A nanobody against a DUF1801 domain-containing protein

The target, a DUF1801 domain-containing protein from Bacteroidota, has the sequence: MTSPKTITDYIDLQEAHYYQGLEQLRSIIKSVVPDAEELISYQIPSFRLHYMLVGFGVKKDAISLYTMNPDLVKSIKKELKSLGIKNTGSTLHFSPNAPLPEEIIKKIVRTRVMENETKFKAKNS

The starting nanobody has the sequence: QVQLQESGGGLVQPGGSLRLSCAASGSISSEAMMGWYRQTPGNQRELVATINFVGIINYADSLKGRFTISRENAENTVYLQMNSLKPEDTAIYYCKYEQFGFSGPPKEYWGQGTQVTVSS

Modelled complex:
Amino acid sequence: MTSPKTITDYIDLQEAHYYQGLEQLRSIIKSVVPDAEELISYQIPSFRLHYMLVGFGVKKDAISLYTMNPDLVKSIKKELKSLGIKNTGSTLHFSPNAPLPEEIIKKIVRTRVMENETKFKAKNS
Amino acid sequence: QVQLQESGGGLVQPGGSLRLSCAASGSISSEAMMGWYRQTPGNQRELVATINFVGIINYADSLKGRFTISRENAENTVYLQMNSLKPEDTAIYYCKYEQFGFSGPPKEYWGQGTQVTVSS
């Protein structure tokens, strides 16, 4: 099979030095949103709660978190800089060789949950 | 709104090559997938190739090796290099742009199509 169908399959296809960081990132996200659907969307690992929530993967030797909202990233740019977290647009880039910054990741995921819930309620009210 | 401008189609002899291009403009998202589909008369549109926002490429199995999708850095332009063209490659080739809806459903956009005709 040339394309992964699950997040587990995606992770298994990566070079071994990414495994721990990818599973840690998946676990951190899941801890905030245990009810979110795991899927492969646009060929990347993704979480969905009503709408696309966040995605993640490997790019250019980094473990990346795709927040799906560039304004969110912009709003926390000062905090990201103080933590030494590289970012471009809506994407955060983490070293595969260092512990993930769990608290900022959780903060981002919680914000995305709030945004999706607000939009979903507005559309369905 | 996203606008797609396709170019590069035309008439070519069997065994020839063409390079299609598609430039996206307007409300462009950094989390988008672009690709090429084709449609022959009387048939549904079929996948040719896609490339997502992190550079992952997917080809239709029957076209692998003859067609190559690529992406221009810093621009939302994709190319389809078509080599060793055969009469059965004659079709209208459509560019597709699809983006995640960060607070809503995904959106997709299609170009108007460019005709590729392979005939002796």
């Amino acid at each position: 099979m040339t394309s992964p169908k699950t997040i587990t399959d995606y992770i298994d296809l990566q070079e071994a030095h990414y495994y721990q960081g990818l599973e840690q990132l998946r676990s951190i996200i899941k801890s905030v949103v245990p009810d979110a659907e795991e899927l492969i969307s646009y060929q990347i690992p993704s979480f969905r709660l009503h709408y696309m929530l966040v995605g993640f993967g490997v790019k250019k030797d980094a473990i990346s978190l795709y927040t799906m909202n560039p304004d969110l990233v912009k709003s926390i740019k000062k905090e990201l800089k103080s933590l030494g977290i590289k970012n471009t647009g809506s994407t955060l880039h983490f070293s595969p060789n260092a512990p993930l910054p769990e608290e900022i990741i959780k903060k981002i995921v919680r914000t995305r949950v709030m945004e999706n819930e607000t939009k979903f309620k507005a559309k369905n009210s | 709104q996203v606008q797609l401008q396709e170019s590069g189609g035309g008439l070519v002899q069997p065994g020839g090559s063409l390079r299609l291009s598609c430039a996206a403009s307007g409300s462009i998202s950094s989390e988008a997938m672009m690709g090429w589909y084709r449609q022959t008369p009387g048939n549904q549109r079929e996948l040719v190739a896609t490339i997502n926002f992190v550079g992952i490429i997917n080809y239709a199995d029957s076209l692998k090796g003859r067609f190559t999708i690529s992406r221009e850095n810093a621009e939302n332009t994709v190319y389809l290099q078509m080599n060793s063209l055969k009469p059965e490659d004659t079709a209208i080739y459509y560019c597709k742009y699809e983006q995640f809806g960060f607070s809503g459903p995904p959106k997709e956009y299609w170009g108007q199509g460019t005709q590729v005709t392979v005939s002796s």

The site centers on target Tyr42, Gln43 and Ile44, together with Tyr66 on a strand and Met68 in a loop. Its aromatic and aliphatic groups are mixed with hydrogen-bonding partners, and the basic Arg112 and Lys119 lie to one side. The nanobody meets it with all three complementarity-determining loops, CDR1 to CDR3. Residues are numbered sequentially along each chain, without an antibody numbering scheme.

No experiments inform this account: the structures are computed, and every effect on binding is a prediction. Each step edits the working design, the best so far, and is compared with it.

The first step is I56M in CDR2, where the binder's isoleucine packs against target Gln43. Predicted affinity is essentially unchanged, and the edit is not kept. Methionine rests on the same glutamine, so one nonpolar side chain appears to stand in for another. Hydrogen bonds also appear from binder Ser103 to target Arg112 and Asn116, without a net benefit.

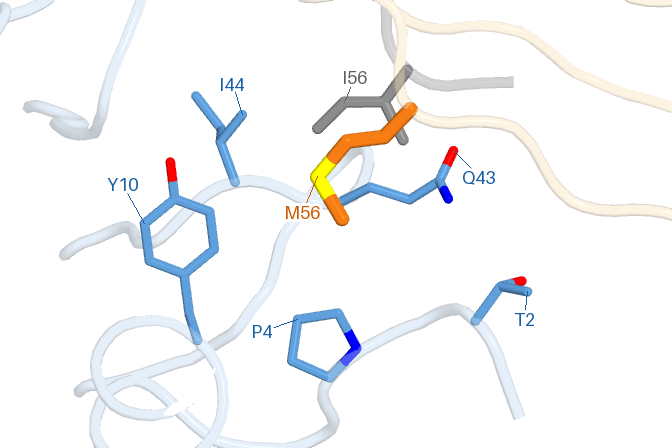
I56M near target Pro4, Tyr10 and Gln43, with the old side chain in gray, the new one in orange and target residues in blue. In every panel, a dashed line is a polar contact in that particular model; only those that persist from model to model count as bonds in the text.

The next step combines I57A, F100G and F102D. Binder Ile57 only grazes target Gln43, but in CDR3, Phe100 packs against Ser41, Tyr42, Ile44, Met52 and Met68, while Phe102 lies on Met68 and Asn69 and hydrogen bonds to Arg112 through its backbone. Predicted affinity decreases, and the edits are dropped. The variant has no reliable pose from which to read contacts. Removing both rings plausibly strips away nonpolar packing, although the three edits cannot be judged separately.

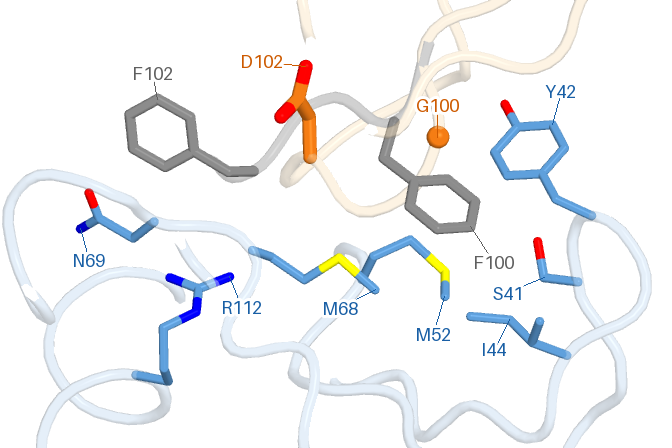
F100G and F102D, laid onto the earlier pose, with target Tyr42, Ile44, Met68 and Arg112.

N52V, F53S and I57P come together in CDR2. Binder Asn52 hydrogen bonds to the backbone of target Tyr42, Phe53 packs on Ile44 and Tyr66, and Ile57 brushes Gln43. The combination decreases predicted affinity and is set aside. Its placement on the target is uncertain. Valine has no side-chain hydrogen bond to offer, serine covers far less surface than a ring, and proline restricts the backbone; any of these could contribute.

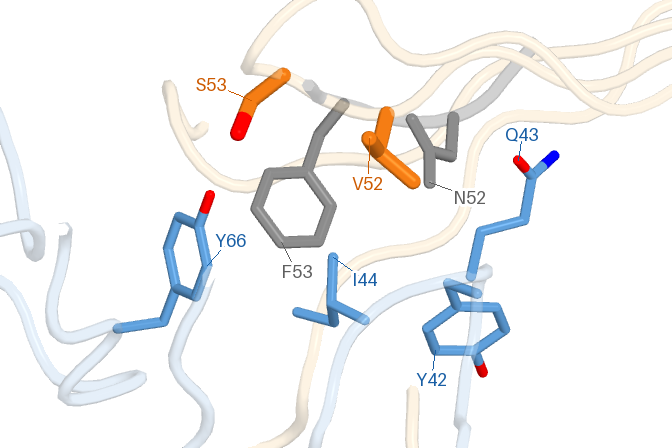
N52V and F53S beside target Tyr42, Gln43, Ile44 and Tyr66.

S103R changes a CDR3 serine that lies against target Lys119. Predicted affinity decreases, so serine stays. No dependable binding geometry emerges, but charge suggests a reason: the edit brings a long, positive side chain toward a part of the target that already carries Lys119 and Arg112.

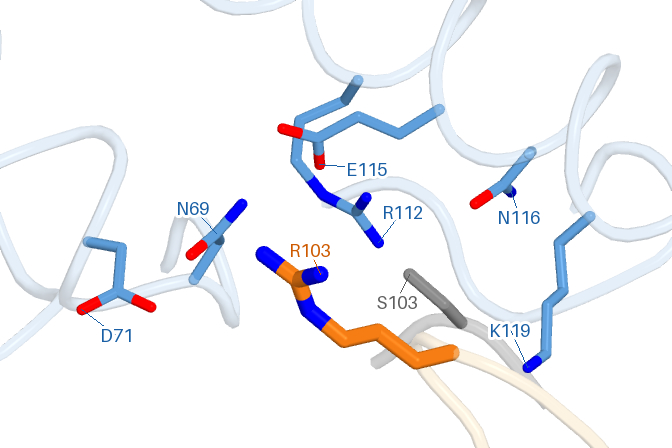
S103R near target Arg112, Glu115, Asn116 and Lys119.

N52Y, made alone, replaces the binder asparagine that hydrogen bonds to the backbone of target Tyr42. The result is a decrease in predicted affinity, and the edit is discarded. The complex cannot be modelled with confidence. Tyrosine can form hydrogen bonds, but its hydroxyl sits at the far end of a rigid ring, and it probably cannot reach a backbone group that the short amide meets comfortably.

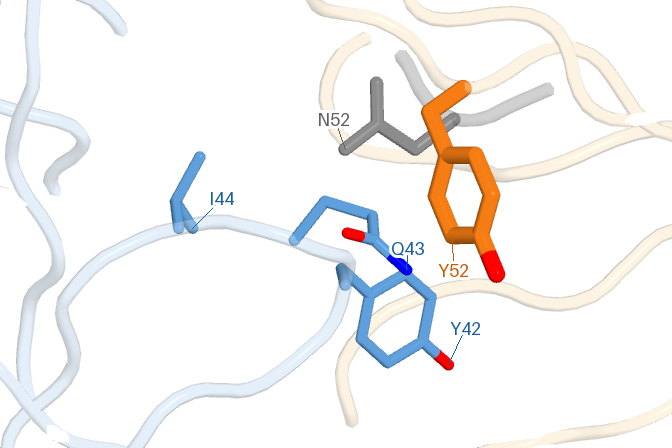
N52Y next to target Tyr42, Gln43 and Ile44.

P105L alters a CDR3 proline that makes only glancing contact with target Tyr51 and Lys123. Predicted affinity decreases, and proline is retained. The variant's pose is unresolved, and such light contacts do not explain the loss. Proline may matter here by shaping the binder's own loop.

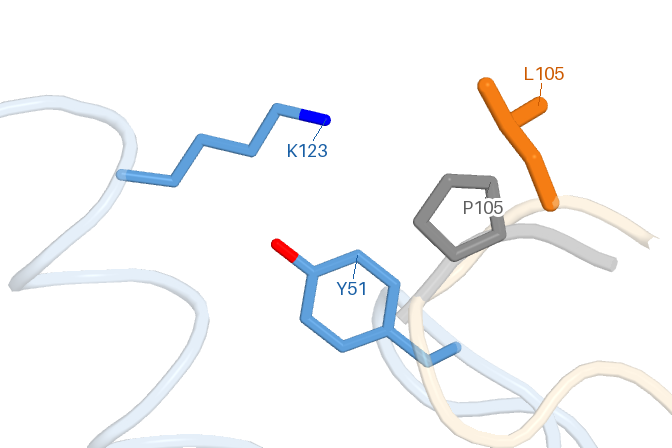
P105L with target Tyr51 and Lys123.

The following step joins N52Y, G55L and P105T. Binder Asn52 bonds to the target's Tyr42 backbone, Gly55 has no consistent contact, and Pro105 skims Tyr51 and Lys123. With these edits predicted affinity decreases, and none is kept. No clear pose is obtained. Since N52Y is unfavorable by itself, this step says little about the other two edits.

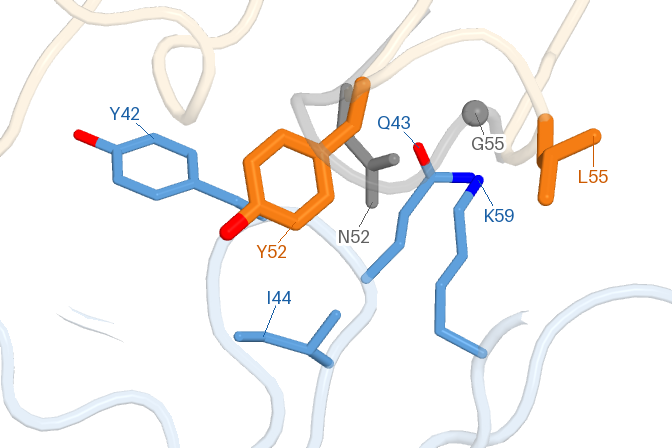
N52Y and G55L, laid onto the earlier pose, with target Tyr42, Gln43, Ile44 and Lys59.

I56P, G101S and G104N are then tested together. Binder Ile56 packs on target Gln43, Gly101 lightly touches Tyr51 and Met52, and Gly104 grazes Tyr51. Predicted affinity decreases, leaving the starting sequence as the working design. The variant finds no convincing position on the target. Proline could distort CDR2, or CDR3 could need a backbone conformation that glycine permits, but the individual effects are unknown.

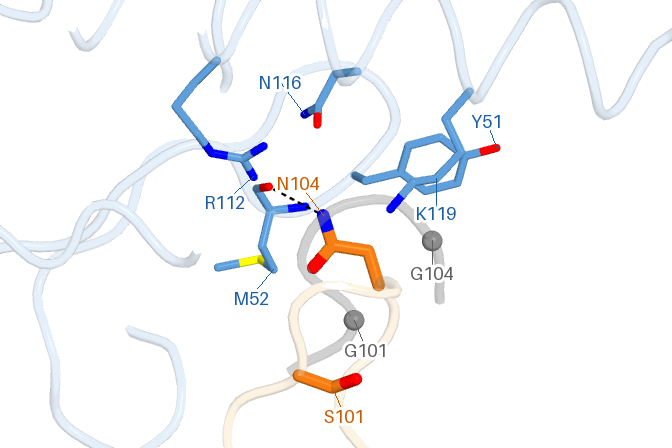
G101S and G104N near target Tyr51, Met52, Arg112 and Asn116.

Another step combines F53W, I56M and G104Y. Binder Phe53 packs on target Ile44 and Tyr66, Ile56 on Gln43, and Gly104 just reaches Tyr51. Predicted affinity increases greatly, and all three edits enter the working design. Trp53 retains the old ring's contacts, extends to Tyr42 and hydrogen bonds to Tyr66, as its larger ring system and indole NH allow. Met56 now reaches Pro4 and Tyr10 as well as Gln43, to which its backbone hydrogen bonds. Tyr104 has no steady partner.

The surrounding interface also shifts. Binder Phe100 gains target Tyr66 and loses Met52, Val54 leaves Tyr66, and Glu31 gives up a hydrogen bond to Ser90. I56M made little difference alone, so the gain probably requires at least one of its companions, but this step cannot divide the credit.

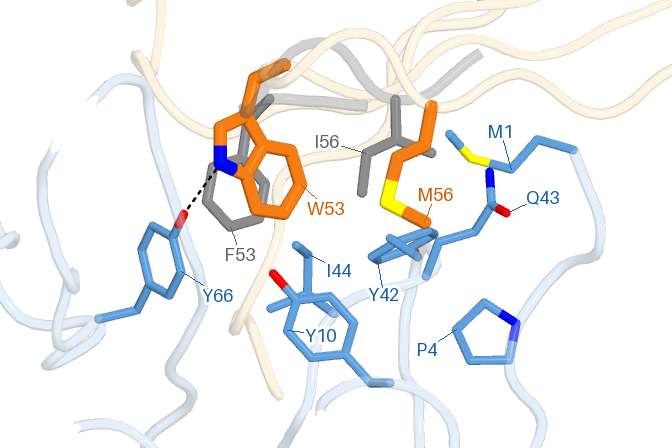
F53W and I56M among target Pro4, Tyr10, Tyr42, Gln43, Ile44 and Tyr66.

E31H lies in CDR1, where the binder's glutamate now packs on target Tyr66 and hydrogen bonds to Thr91. Predicted affinity decreases sharply, so glutamate remains. The modelled complex is too uncertain to show new contacts. Histidine is shorter, bulkier at its tip and mostly neutral, and it probably cannot both lie along the tyrosine and reach the threonine.

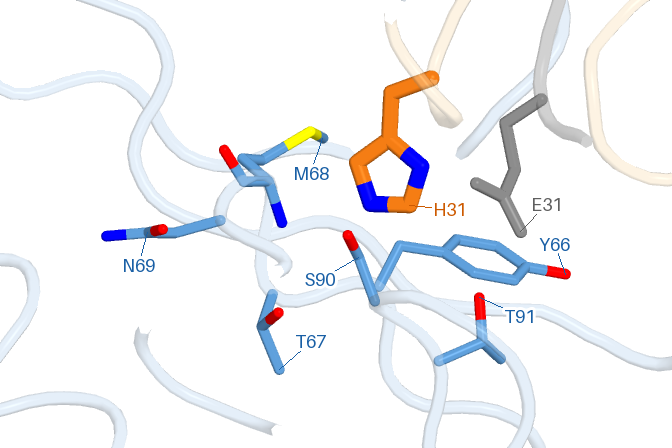
E31H near target Tyr66, Met68, Ser90 and Thr91.

F100N replaces the binder ring that sits among target Ser41, Tyr42, Ile44, Tyr66 and Met68. A large decrease in predicted affinity follows, and the edit is rejected. There is no trustworthy pose. The likely difficulty is that a small polar amide fills this largely nonpolar space poorly and must shed its water to enter.

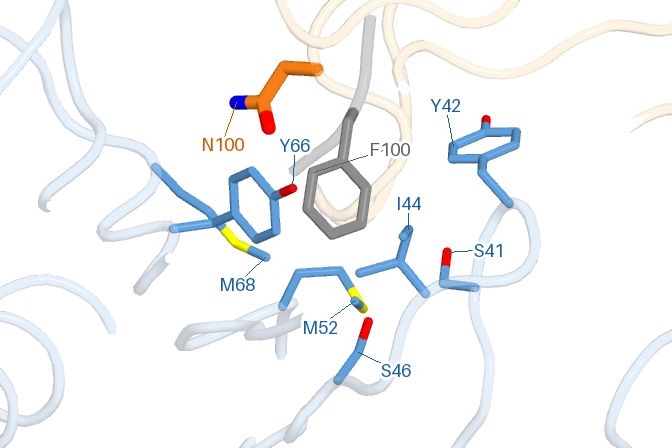
F100N, laid onto the earlier pose, with target Ser41, Tyr42, Ile44, Tyr66 and Met68.

W53F restores the binder's original residue in place of the tryptophan that packs on target Tyr42, Ile44 and Tyr66 and hydrogen bonds to Tyr66. Predicted affinity decreases greatly, and tryptophan stays. The variant no longer settles into a well-defined complex. This single reversal shows that Met56 and Tyr104 do not sustain the earlier gain without Trp53. Its broader surface, its hydrogen bond or both are the probable reason, since phenylalanine is smaller and has no side-chain donor.

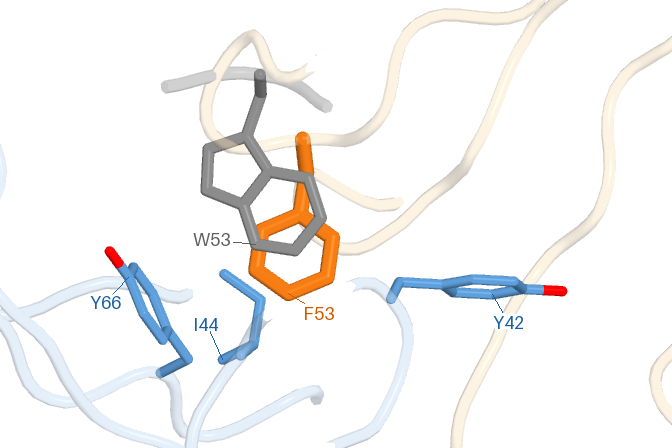
W53F against target Tyr42, Ile44 and Tyr66.

F100R edits the binder phenylalanine that contacts target Ser41, Tyr42, Ile44, Tyr66 and Met68. Here predicted affinity decreases steeply, and the working design is unchanged. The pose is again doubtful. Arginine is large enough to span the space, but it would bury a charge among uncharged partners. Together with asparagine, it suggests that this position tolerates polarity poorly.

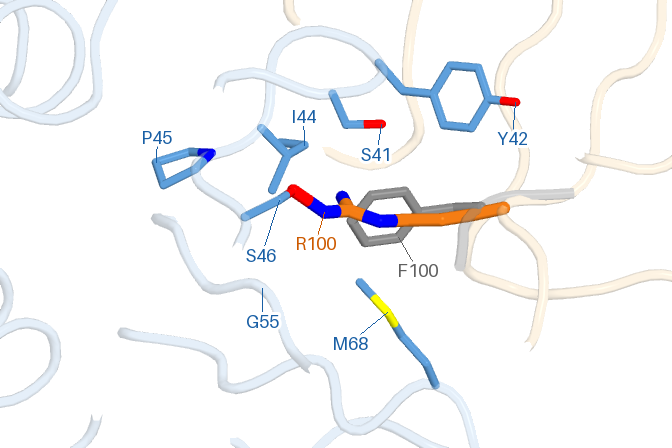
F100R near target Ser41, Tyr42, Ile44 and Met68.

F102P changes a CDR3 phenylalanine that, in the current working design, has no persistent contact with the target. Predicted affinity increases, and the edit is carried forward. Proline only brushes target Tyr51, Met52, Met68, Arg112 and Lys119, while binder Met56 loses its backbone hydrogen bond to Gln43 and Phe100 loses touch with Ser41. These contacts do not account for the gain. Proline may instead hold the loop closer to its bound shape, at the cost of a ring that was doing little.

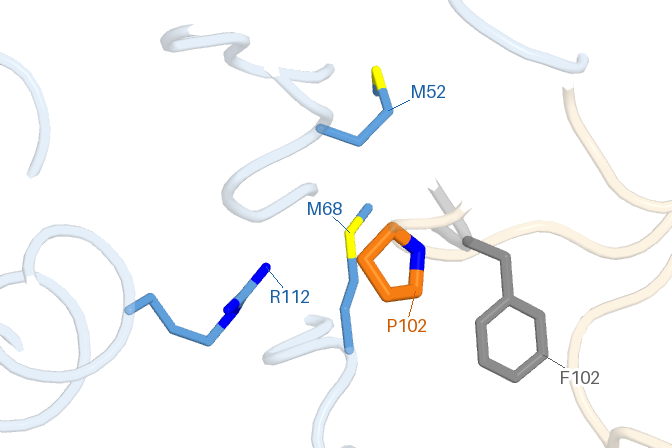
F102P with target Met52, Met68 and Arg112.

F100L replaces the binder ring now packed against target Tyr42, Ile44, Tyr66 and Met68. The edit increases predicted affinity and joins the working design. Leucine keeps Tyr42, Tyr66 and Met68 but gives up Ile44. Elsewhere, binder Met33 gains packing on target Gln43, Thr50 hydrogen bonds to the same glutamine, and the backbone of Gln99 bonds to Tyr42. A smaller side chain that is still nonpolar may let the neighboring residues seat more closely. With Pro102 present, at least, position 100 need not be aromatic.

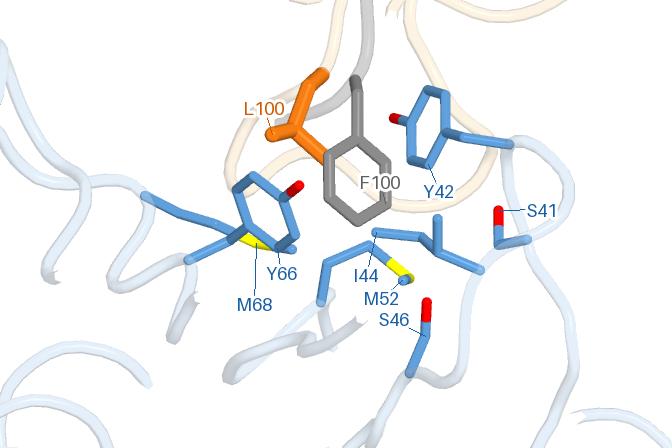
F100L among target Tyr42, Ile44, Tyr66 and Met68.

E31D shortens the binder glutamate that lies on target Tyr66 and hydrogen bonds to Thr91. Predicted affinity decreases markedly, and glutamate is kept. No secure pose is found. Aspartate preserves the charge but lacks one methylene group, so charge alone seems insufficient. As with histidine, the likely problem is reach.

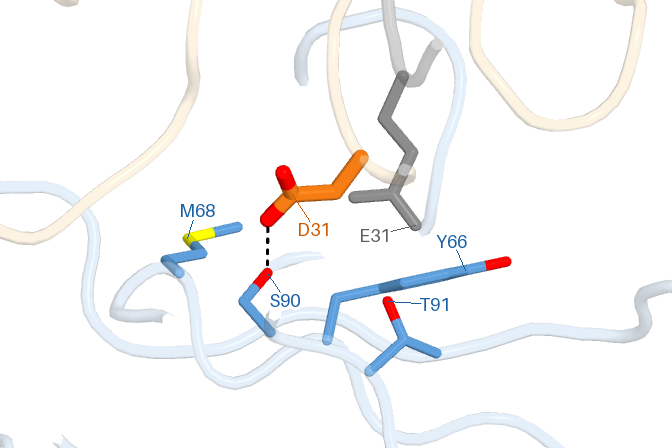
E31D near target Tyr66, Met68, Ser90 and Thr91.

The best design overall carries F53W, I56M, F100L, F102P and G104Y. Its predicted affinity is far above that of the start, and its interface is modelled with confidence. In this model, binder Tyr104 packs on target Arg48, Tyr51 and Met52, the backbone of Pro102 hydrogen bonds to that of Met52, and Met56 again bonds to Gln43. Its sequence is: QVQLQESGGGLVQPGGSLRLSCAASGSISSEAMMGWYRQTPGNQRELVATINWVGMINYADSLKGRFTISRENAENTVYLQMNSLKPEDTAIYYCKYEQLGPSYPPKEYWGQGTQVTVSS

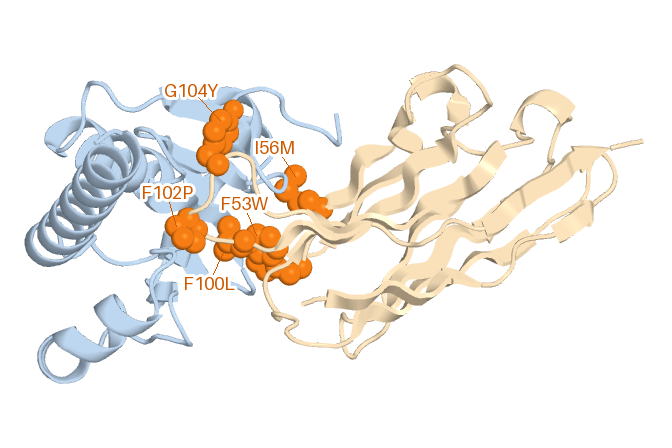
The whole final complex, with the target in pale blue, the binder in pale orange and the side chains that differ from the start as orange spheres.

The predictions favor a binder that covers target Tyr42, Ile44, Tyr66 and Met68 with well-fitted nonpolar side chains and places hydrogen bonds around them. Binder position 53 calls for tryptophan, with its broad ring and donor, and position 100 for a nonpolar residue, with leucine the best of those tried. Position 31 favors the full length of glutamate to reach target Thr91, and position 52 a short amide facing the Tyr42 backbone. Prolines at 102 and 105 are preferred, perhaps for loop shape. Met56 and Tyr104 extend the modelled interface, although neither has a demonstrated benefit of its own. The predictions disfavor polar or charged side chains at 100, a smaller ring at 53, tyrosine at 52, shorter residues at 31, and arginine at 103 beside the target's basic residues.